Engineer: The target is a SnoaL-like domain-containing protein from Micromonospora; the sequence here may be one domain of it.
Target sequence: MRDAERLVEQQYAMLLRRDVARLPDLYAPEAFYAMPGVTVRPIELPALLRTWTGAFPDLRIDPLGAVRTSGGAAVELRLSGTHTGTLHSPYGTVAPTGRSVSWEVADVVRARRGRIVAWRSYFDWSQLLDALGVQLEGLSRATQHDSLALPV
The starting binder is an 84-residue minibinder.
Starting binder sequence: MEELLYRVLGRFFRKLRRRRRRNGLSSYLVRQYFLRGAIAIDQMDDDSIENGKVFTESEISEVLEDQFDQVEREYRRRRRRRRR

This is the structural model for those sequences.
């Protein structure tokens, strides 16, 4: 359906504008957003995405293509940015490295009645960490909830 | 279960990146590999949450490798048609 493609475009455009506070408006009440290491309710999504734009203030989103799925869409993106703020990973926090990096993400999105019901972002943390020059053994072994704390 | 699914998918993405560098795959095929892997994991993630299914690392890997094989066969078919 074209609802999912439209909602995906809206979310990317809003993130690029840093208009994250209104992103929950795109979601159904019982929906969720997930990425490796964290699942949040829509009301928590702005705080989660602010941790990413905090780590990469110049974060860019380049959609590379999409396919339709049953009840939704899947989109390949390239994300890129300069690592000048603290990055929170499931393996620990990463102090700013100053490196400019890019990594690949697949967003799999399901929509119903004009609202997002599930958004799962898939990417390889090791790709990102390798590009930052970070070795996993040098990171804190904090639990998922400890290493991905949301700003209050 | 989610942690295992993401970890195995990460290895799949790393394999795909290696093939992209070595073989010069078309943008279409790379996208199909990437997205089919993610879609398959998403379905397994739903099955785990909704139905309590538990997958072994080997089962997850087999599902991803099957997607890879299907795309490879589709690619060879498309190349053959273009040459004819």
């Amino acid at each position: 359906m074209r609802d999912a493609e439209r909602l995906v475009e809206q979310q990317y455009a809003m993130l690029l504008r840093r208009d994250v506070a209104r992103l929950p408006d795109l979601y159904a009440p019982e929906a969720f957003y997930a990425m490796p290491g964290v699942t949040v309710r829509p009301i928590e999504l702005p705080a989660l995405l602010r941790t990413w734009t905090g780590a990469f203030p110049d974060l860019r989103i380049d959609p590379l293509g999409a396919v339709r799925t049953s009840g939704g869409a899947a989109v390949e993106l390239r994300l890129s940015g300069t690592h000048t703020g603290t990055l929170h990973s499931p393996y620990g926090t990463v102090a700013p490295t100053g490196r400019s990096v890019s990594w690949e993400v697949a967003d799999v999105v399901r929509a119903r009645r004009g609202r997002i019901v599930a958004w799962r972002s898939y990417f390889d943390w090791s790709q990102l960490l390798d590009a930052l020059g970070v070795q996993l053994e040098g990171l804190s072994r904090a639990t998922q909830h400890d290493s991905l704390a949301l700003p209050v | 279960m989610e942690e295992l699914l993401y970890r195995v998918l990460g290895r799949f993405f790393r394999k795909l990146r290696r093939r992209r560098r070595r073989n010069g795959l078309s943008s279409y095929l790379v996208r199909q590999y990437f997205l089919r892997g993610a879609i398959a994991i998403d379905q397994m993630d739903d099955d785990s949450i909704e139905n309590g299914k538990v997958f072994t690392e080997s089962e997850i890997s087999e599902v991803l490798e099957d997607q890879f094989d299907q795309v490879e066969r589709e690619y060879r078919r498309r190349r053959r048609r273009r040459r004819r």
All structures and binding effects discussed here are predictions; none has been measured. Trial 1 is Y6->R + I39->L. Does this variant gain or lose affinity for the target compared with the starting design?

Analyst: It is predicted to lose affinity, so the starting design remains the running best. Y6, on the binder's helix 1, rests against the target's M35, P36 and Y122. I39, on helix 2, sits against T69 and A74. With both changed, the model settles on no reliable binding pose, so the new contacts can't be read, and the pair doesn't show which mutation does the harm.

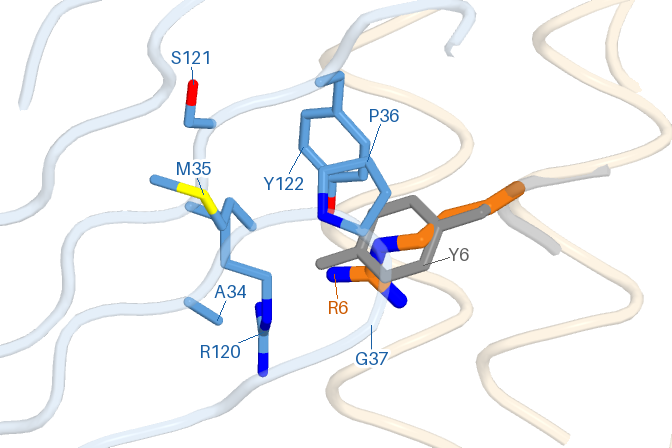
Y6->R near the target's M35, P36, S121 and Y122, with the old side chain in gray, the new one in orange and the target residues in blue. Only one of the repeated predictions is pictured each time, with dashes for its possible hydrogen bonds; a bond that most other predictions lack is treated as absent in the text.

Engineer: Trial 2 is Y6->R alone. Is it an upgrade or a downgrade?

Analyst: A large downgrade, by prediction, and it is not kept. The mutation swaps an aromatic ring for a long, positively charged side chain where Y6 touches M35, P36 and Y122. Again no dependable pose emerges. I39->L is therefore not needed for a loss, but the contacts don't explain why arginine fares so badly in this background.

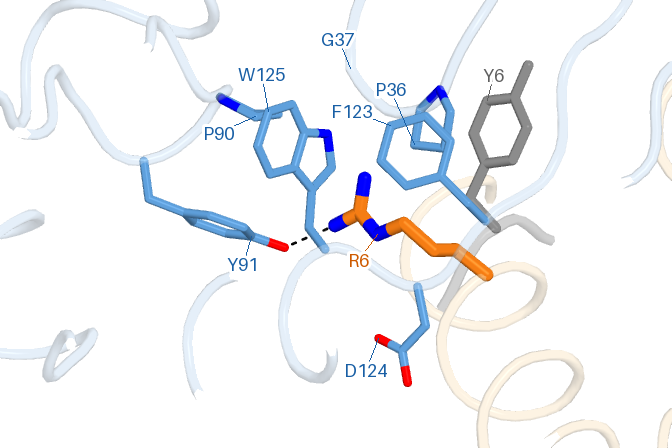
Y6->R, drawn with the target's P36, F123 and D124.

Engineer: Trial 3 is F13->M + I39->L. Would you expect it to improve, impair or maintain binding?

Analyst: It likely impairs binding, and the starting design stands. F13, on helix 1, packs against the target's Y122, F123 and D124, while I39 lies on T69 and A74. Both replacements are still hydrophobic, so the loss isn't a simple matter of polarity. Without a trustworthy pose, the cause stays open.

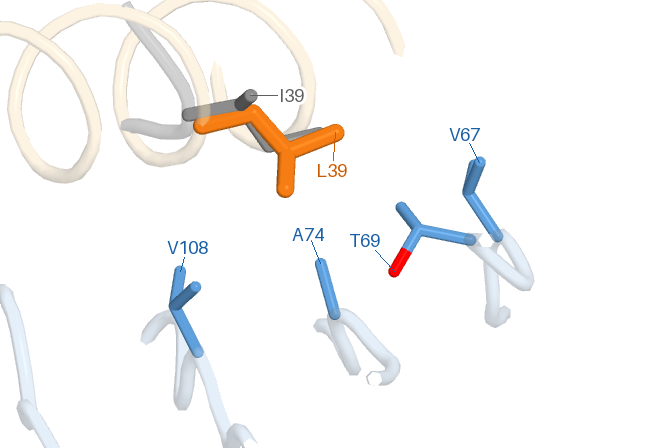
I39->L beside the target's V67, T69, A74 and V108.

Engineer: Trial 4 is Y6->W. What does that do to affinity for the target?

Analyst: It lowers it, according to the predictions, and the mutation is dropped. Tryptophan keeps an aromatic ring at position 6 but makes it larger. The contacts of Y6 with M35, P36 and Y122 can't be traced in the variant, whose pose is uncertain. Perhaps the extra bulk fits poorly; that is an inference.

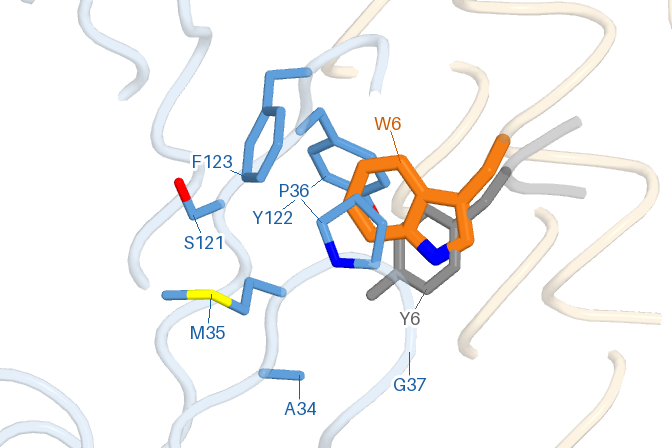
Y6->W near the target's M35, P36, S121 and Y122.

Engineer: Trial 5 is L9->F + L35->E. Does affinity go up or down?

Analyst: Down, and by a large margin in the predictions, so neither mutation is carried forward. L9, on helix 1, touches Y122. L35, on helix 2, packs among the target's A66, V67, A74, V75 and E76. Glutamate would put a negative charge into that mostly nonpolar patch, a plausible reason for the loss, though L9->F changes too and no clear pose is available.

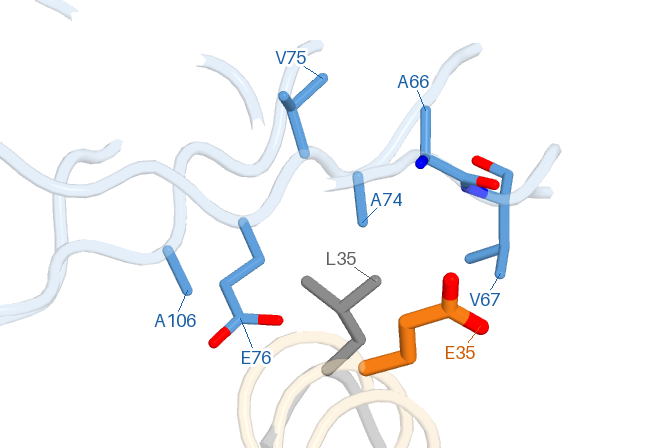
L35->E laid onto the earlier design's pose, with the target's V67, A74, V75 and E76.

Engineer: Trial 6 is E3->Q + F34->Y. Upgrade or downgrade?

Analyst: A predicted downgrade; the starting design is still the running best. E3, near the start of helix 1, has no steady contact with the target. F34, on helix 2, packs against E76, E104, V105 and A106. Tyrosine keeps the ring but adds a polar hydroxyl, which may suit the spot less well. The pose is too uncertain to check this, and E3->Q can't be ruled out as a contributor.

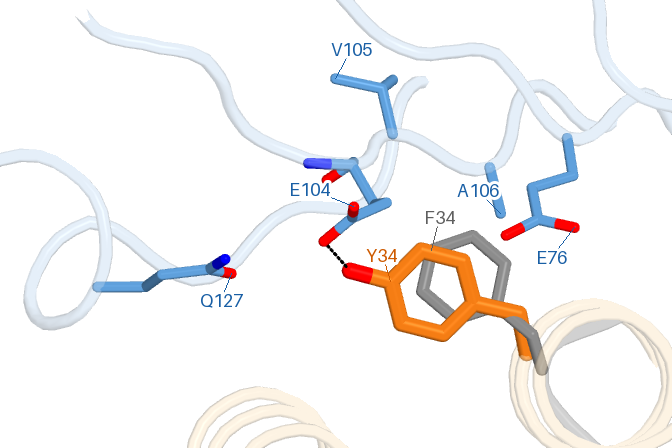
F34->Y beside the target's E76, E104, V105 and A106.

Engineer: Trial 7 is Y6->R + D42->A. Does the pair improve, impair or maintain binding?

Analyst: It is predicted to improve binding by a large margin, and both mutations enter the running best. R6 still packs on M35, P36 and Y122, and its side chain now hydrogen-bonds to the backbone of the target's A34 and S121. D42, on helix 2, gives up salt bridges with the target's R110 and R120, yet A42 keeps its packing on V108 and Y122 and its own backbone hydrogen bond to Y122. E50 gains a salt bridge with R110, while F13 loses F123 and D124. Y6->R failed alone, so the predicted gain depends on D42->A or on the combination; D42->A by itself is untested.

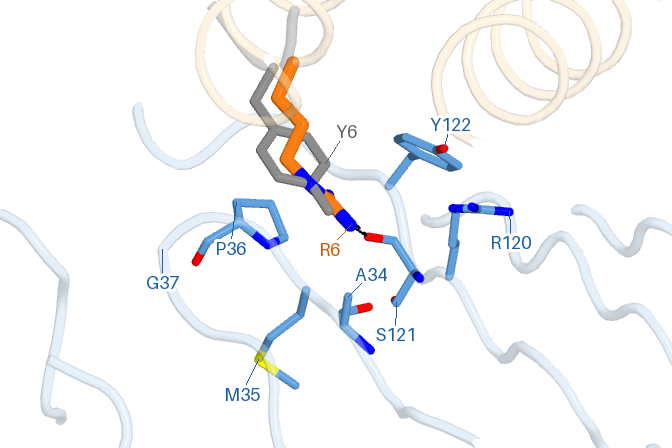
Y6->R near the target's A34, M35, P36, S121 and Y122.

Engineer: Trial 8, on that new running best, is F13->M + S58->E. What happens to affinity?

Analyst: The predictions raise it, and both mutations are carried forward. F13 by now only grazes Y122, and M13 makes no steady contact. S58, on helix 3, touches nothing on the target before or after. Elsewhere, R17 trades its contacts with Q127 for a salt bridge with E104, F34 adds packing on Y122, and L9 lets go of Y122. The new pairing of opposite charges may help, but the contacts don't show which mutation brings it about.

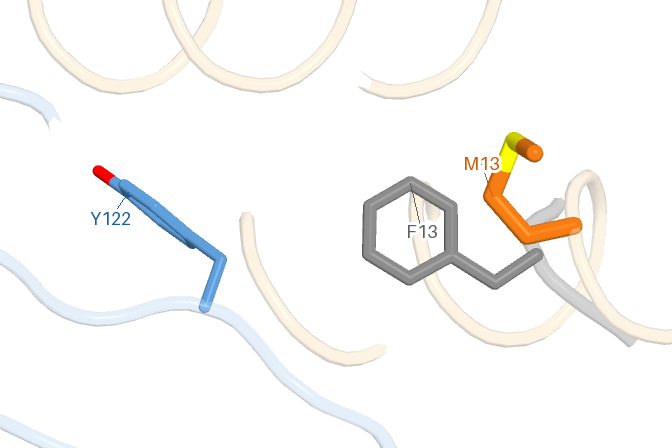
F13->M beside the target's Y122.

Engineer: Trial 9 is R20->H + F34->M. Does it gain or lose affinity?

Analyst: Neither; predicted affinity is about the same, so the running best is unchanged. Position 20, on helix 1, has no steady contact with either residue. F34 packs on E76, E104, V105, A106 and Y122, whereas M34 holds only A106 and Y122. Methionine is also hydrophobic, which may be why the narrower contact costs little here.

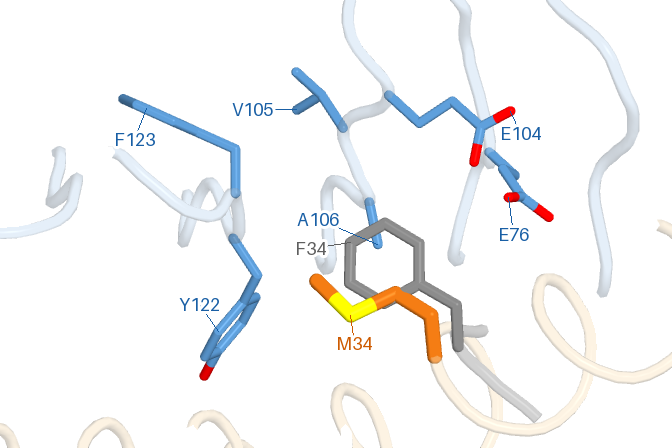
F34->M near the target's E76, E104, V105, A106 and Y122.

Engineer: Trial 10 is I41->T + E50->K. Upgrade or downgrade?

Analyst: A downgrade, as modelled, and it is not adopted. T41, on helix 2, still packs on Y122 as I41 does, though it is smaller and more polar. E50, further along the same helix, lies close to the target's R110 with only slight contact, and K50 has none that lasts. Turning a negative charge positive beside an arginine is a likely handicap, but the two effects can't be separated.

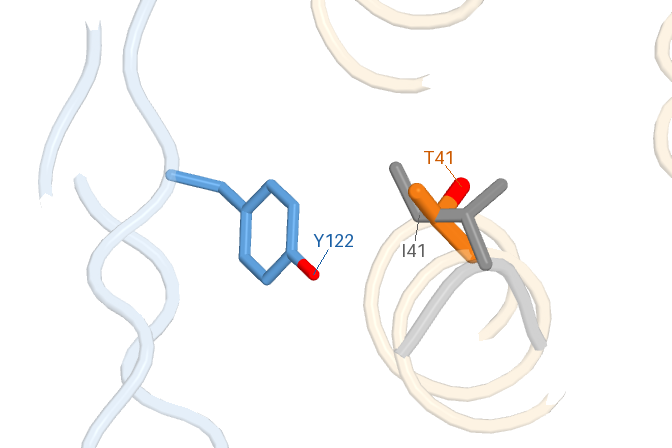
I41->T beside the target's Y122.

Engineer: Trial 11 is R6->A + F34->I. Does this help binding, hurt it or leave it alone?

Analyst: It is expected to hurt, and the running best stays put. A6 keeps P36 and Y122 but loses M35 and the hydrogen bond to the backbone of S121. I34 keeps only E76 from F34's wide set of contacts. The whole pose shifts: E3 reaches P36, L9 reaches Y122 and M13 reaches E104, while R31 leaves E76 and A38 leaves Y122. Both replacements are smaller, which may leave the interface less well filled.

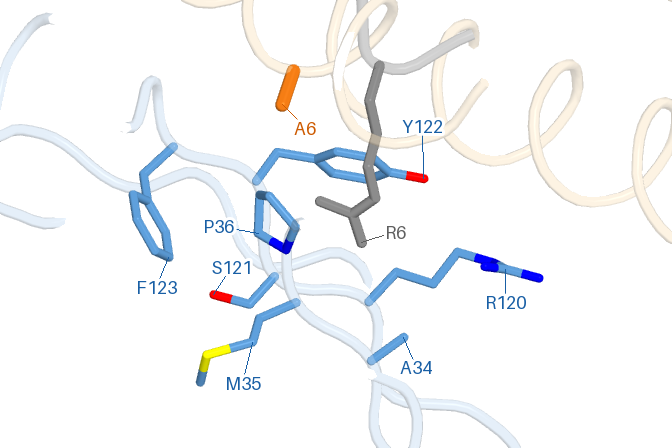
R6->A near the target's M35, P36, S121 and Y122.

Engineer: Trial 12 is R6->Y + D46->S. What does it do to affinity?

Analyst: It lowers it greatly in the predictions, so neither mutation is kept. The first restores the starting residue at position 6, giving up R6's hydrogen bond to the backbone of S121. The second removes the negative charge of D46, on helix 2, which forms salt bridges with the target's R110 and R120. Losing that charge pairing is a reasonable suspect, but the pose is unreliable and the blame can't be divided.

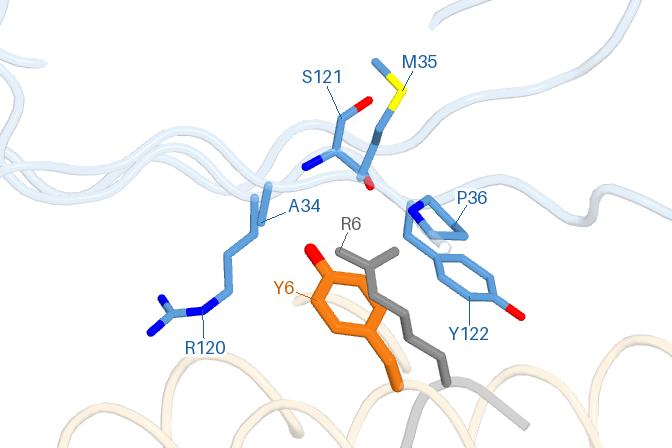
R6->Y near the target's M35, P36, S121 and Y122.

Engineer: Trial 13 is G10->M alone. Does it gain or lose affinity?

Analyst: It is predicted to gain affinity, and M10 joins the running best. G10, on helix 1, has no side chain to offer and no steady contact. M10 packs on the target's Y122, F123 and D124. Since this is the only change, the predicted gain belongs to it, probably because a hydrophobic side chain now covers the two aromatic residues, Y122 and F123.

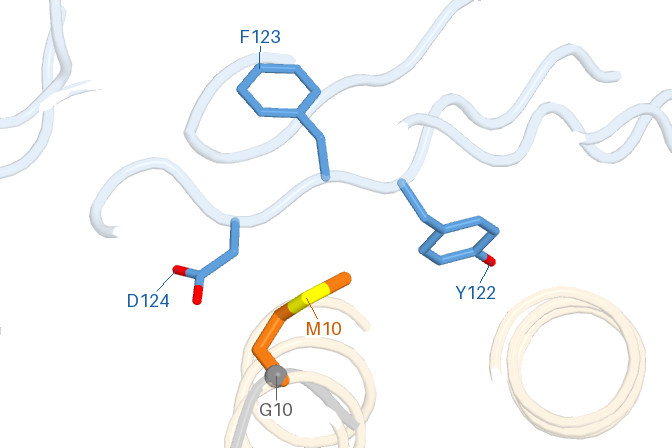
G10->M with the target's Y122, F123 and D124.

Engineer: Trial 14 is L9->T + E62->R. Is that an upgrade or a downgrade?

Analyst: A severe downgrade, by prediction, and it is set aside. Neither L9, on helix 1, nor E62, on helix 3, steadily touches the target, before or after. Even so, R6 loses M35 and its hydrogen bond to the backbone of S121, and F34 loses Y122. The contacts show what goes missing, not why.

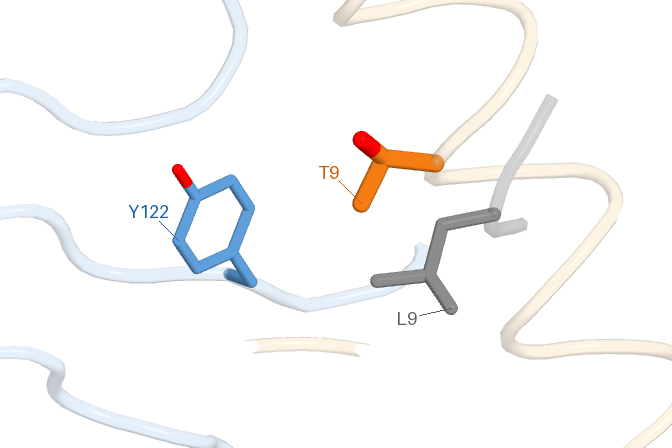
L9->T, drawn with the target's Y122.

Engineer: Trial 15 is L35->E, this time alone. Does it improve, impair or maintain binding?

Analyst: It likely impairs binding badly, and L35 stays. In the running best, L35 packs on V67, A74 and V75. The glutamate variant has no dependable pose. With no second mutation to share the blame, the likely explanation is that a charged side chain is a poor match for this nonpolar patch.

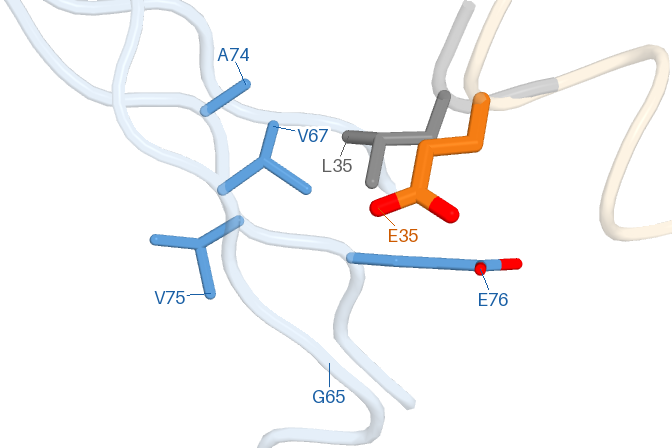
L35->E beside the target's V67, A74, V75 and E76.

Engineer: Trial 16 is I41->L + L64->A. What happens to affinity?

Analyst: The predictions lower it sharply, so the running best holds. L41 makes only fleeting contact with Y122, where I41 packs firmly. L64, on helix 3, has no steady target contact in either form. M10 also loses Y122, outweighing, it seems, a side-chain hydrogen bond from E3 to the backbone of G37 and new packing of L9 on Y122 and A42 on R120. Which mutation matters more is unresolved.

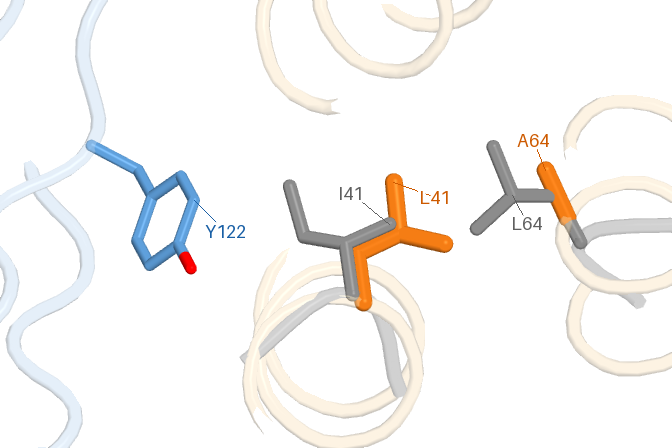
I41->L + L64->A, with the target's Y122.

Engineer: Trial 17 is L9->T + I39->L. Gain or loss?

Analyst: A large predicted loss, and neither mutation is retained. L9 has no steady contact to lose, while I39 packs on T69 and A74. No trustworthy pose forms, so the contacts offer no explanation, and the pair leaves the two effects tangled.

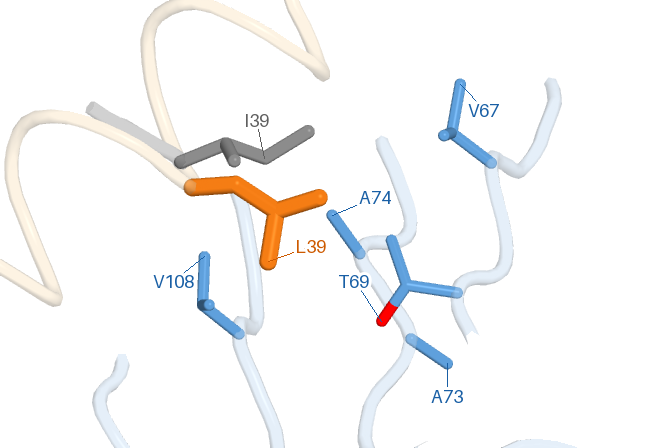
I39->L near the target's V67, T69, A74 and V108.

Engineer: Trial 18 is R6->F + I41->A. Upgrade or downgrade?

Analyst: A downgrade, in the predictions, and the running best is unchanged. F6 packs on P36 and F123 but loses M35, Y122 and the hydrogen bond to the backbone of S121, which its nonpolar side chain cannot replace. A41 still packs on Y122. M10 loses Y122 and R20 loses its salt bridge with E104. E2 gains a hydrogen bond to T39, L9 gains packing on Y122 and A42 gains a backbone hydrogen bond to Y122, apparently without making up the difference.

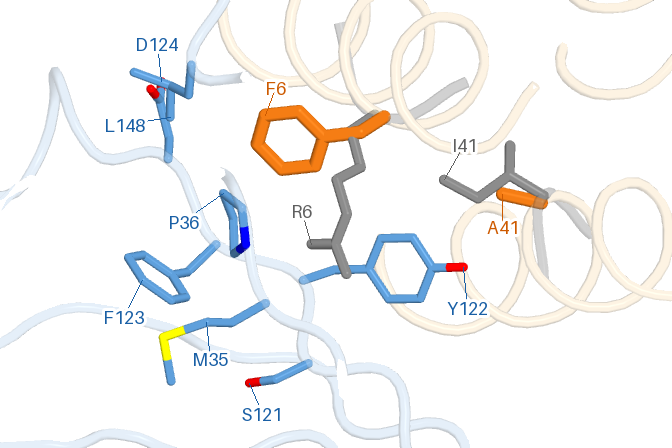
R6->F + I41->A near the target's M35, P36, S121, Y122 and F123.

Engineer: That was the last trial. Which design stands as the overall best?

Analyst: The one from trial 13, carrying Y6->R, G10->M, F13->M, D42->A and S58->E. It is predicted to bind far better than the starting design.
Final binder sequence: MEELLRRVLMRFMRKLRRRRRRNGLSSYLVRQYFLRGAIAIAQMDDDSIENGKVFTEEEISEVLEDQFDQVEREYRRRRRRRRR

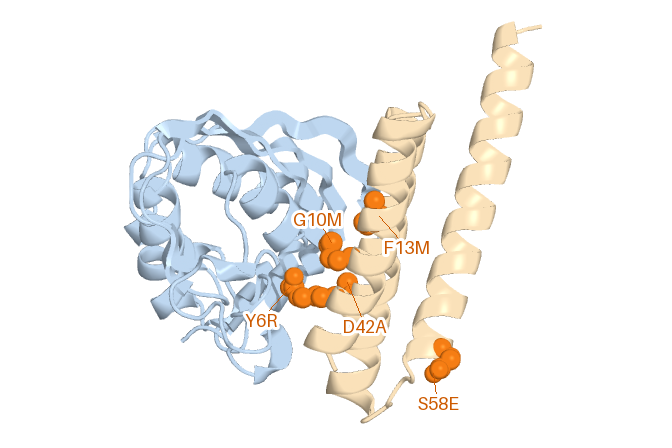
The whole final complex, with the target in pale blue, the binder in pale orange and the side chains that differ from the start as orange spheres.

Engineer: So what does this target want from a binder?

Analyst: The predictions favor two helices that pair a greasy center with matched charges. On helix 2, L35 should stay hydrophobic against V67, A74 and V75; glutamate there is predicted to fail even alone. F34 seems to call for a broad hydrophobic side chain: methionine is tolerated alongside R20->H, while tyrosine and isoleucine each appear in a losing pair. I39 and I41 are best left as they are, though their replacements were only tried in pairs.

On helix 1, M10 gives useful cover over Y122, F123 and D124. Arginine suits position 6 only in the company of D42->A, and every later replacement of R6 came in a losing pair. L9->T also sits in two badly losing pairs, for reasons the contacts don't reveal.

As for charge, the binder's R14, R17 and R20 face the target's D124 and E104, while D45, D46 and E50 face R110 and R120. Keeping those signs opposed is the sensible default, although the evidence from D46->S and E50->K is shared with other mutations. Avoid burying a charge in the nonpolar patch, and don't assume that a mutation that fails in one background will fail in another.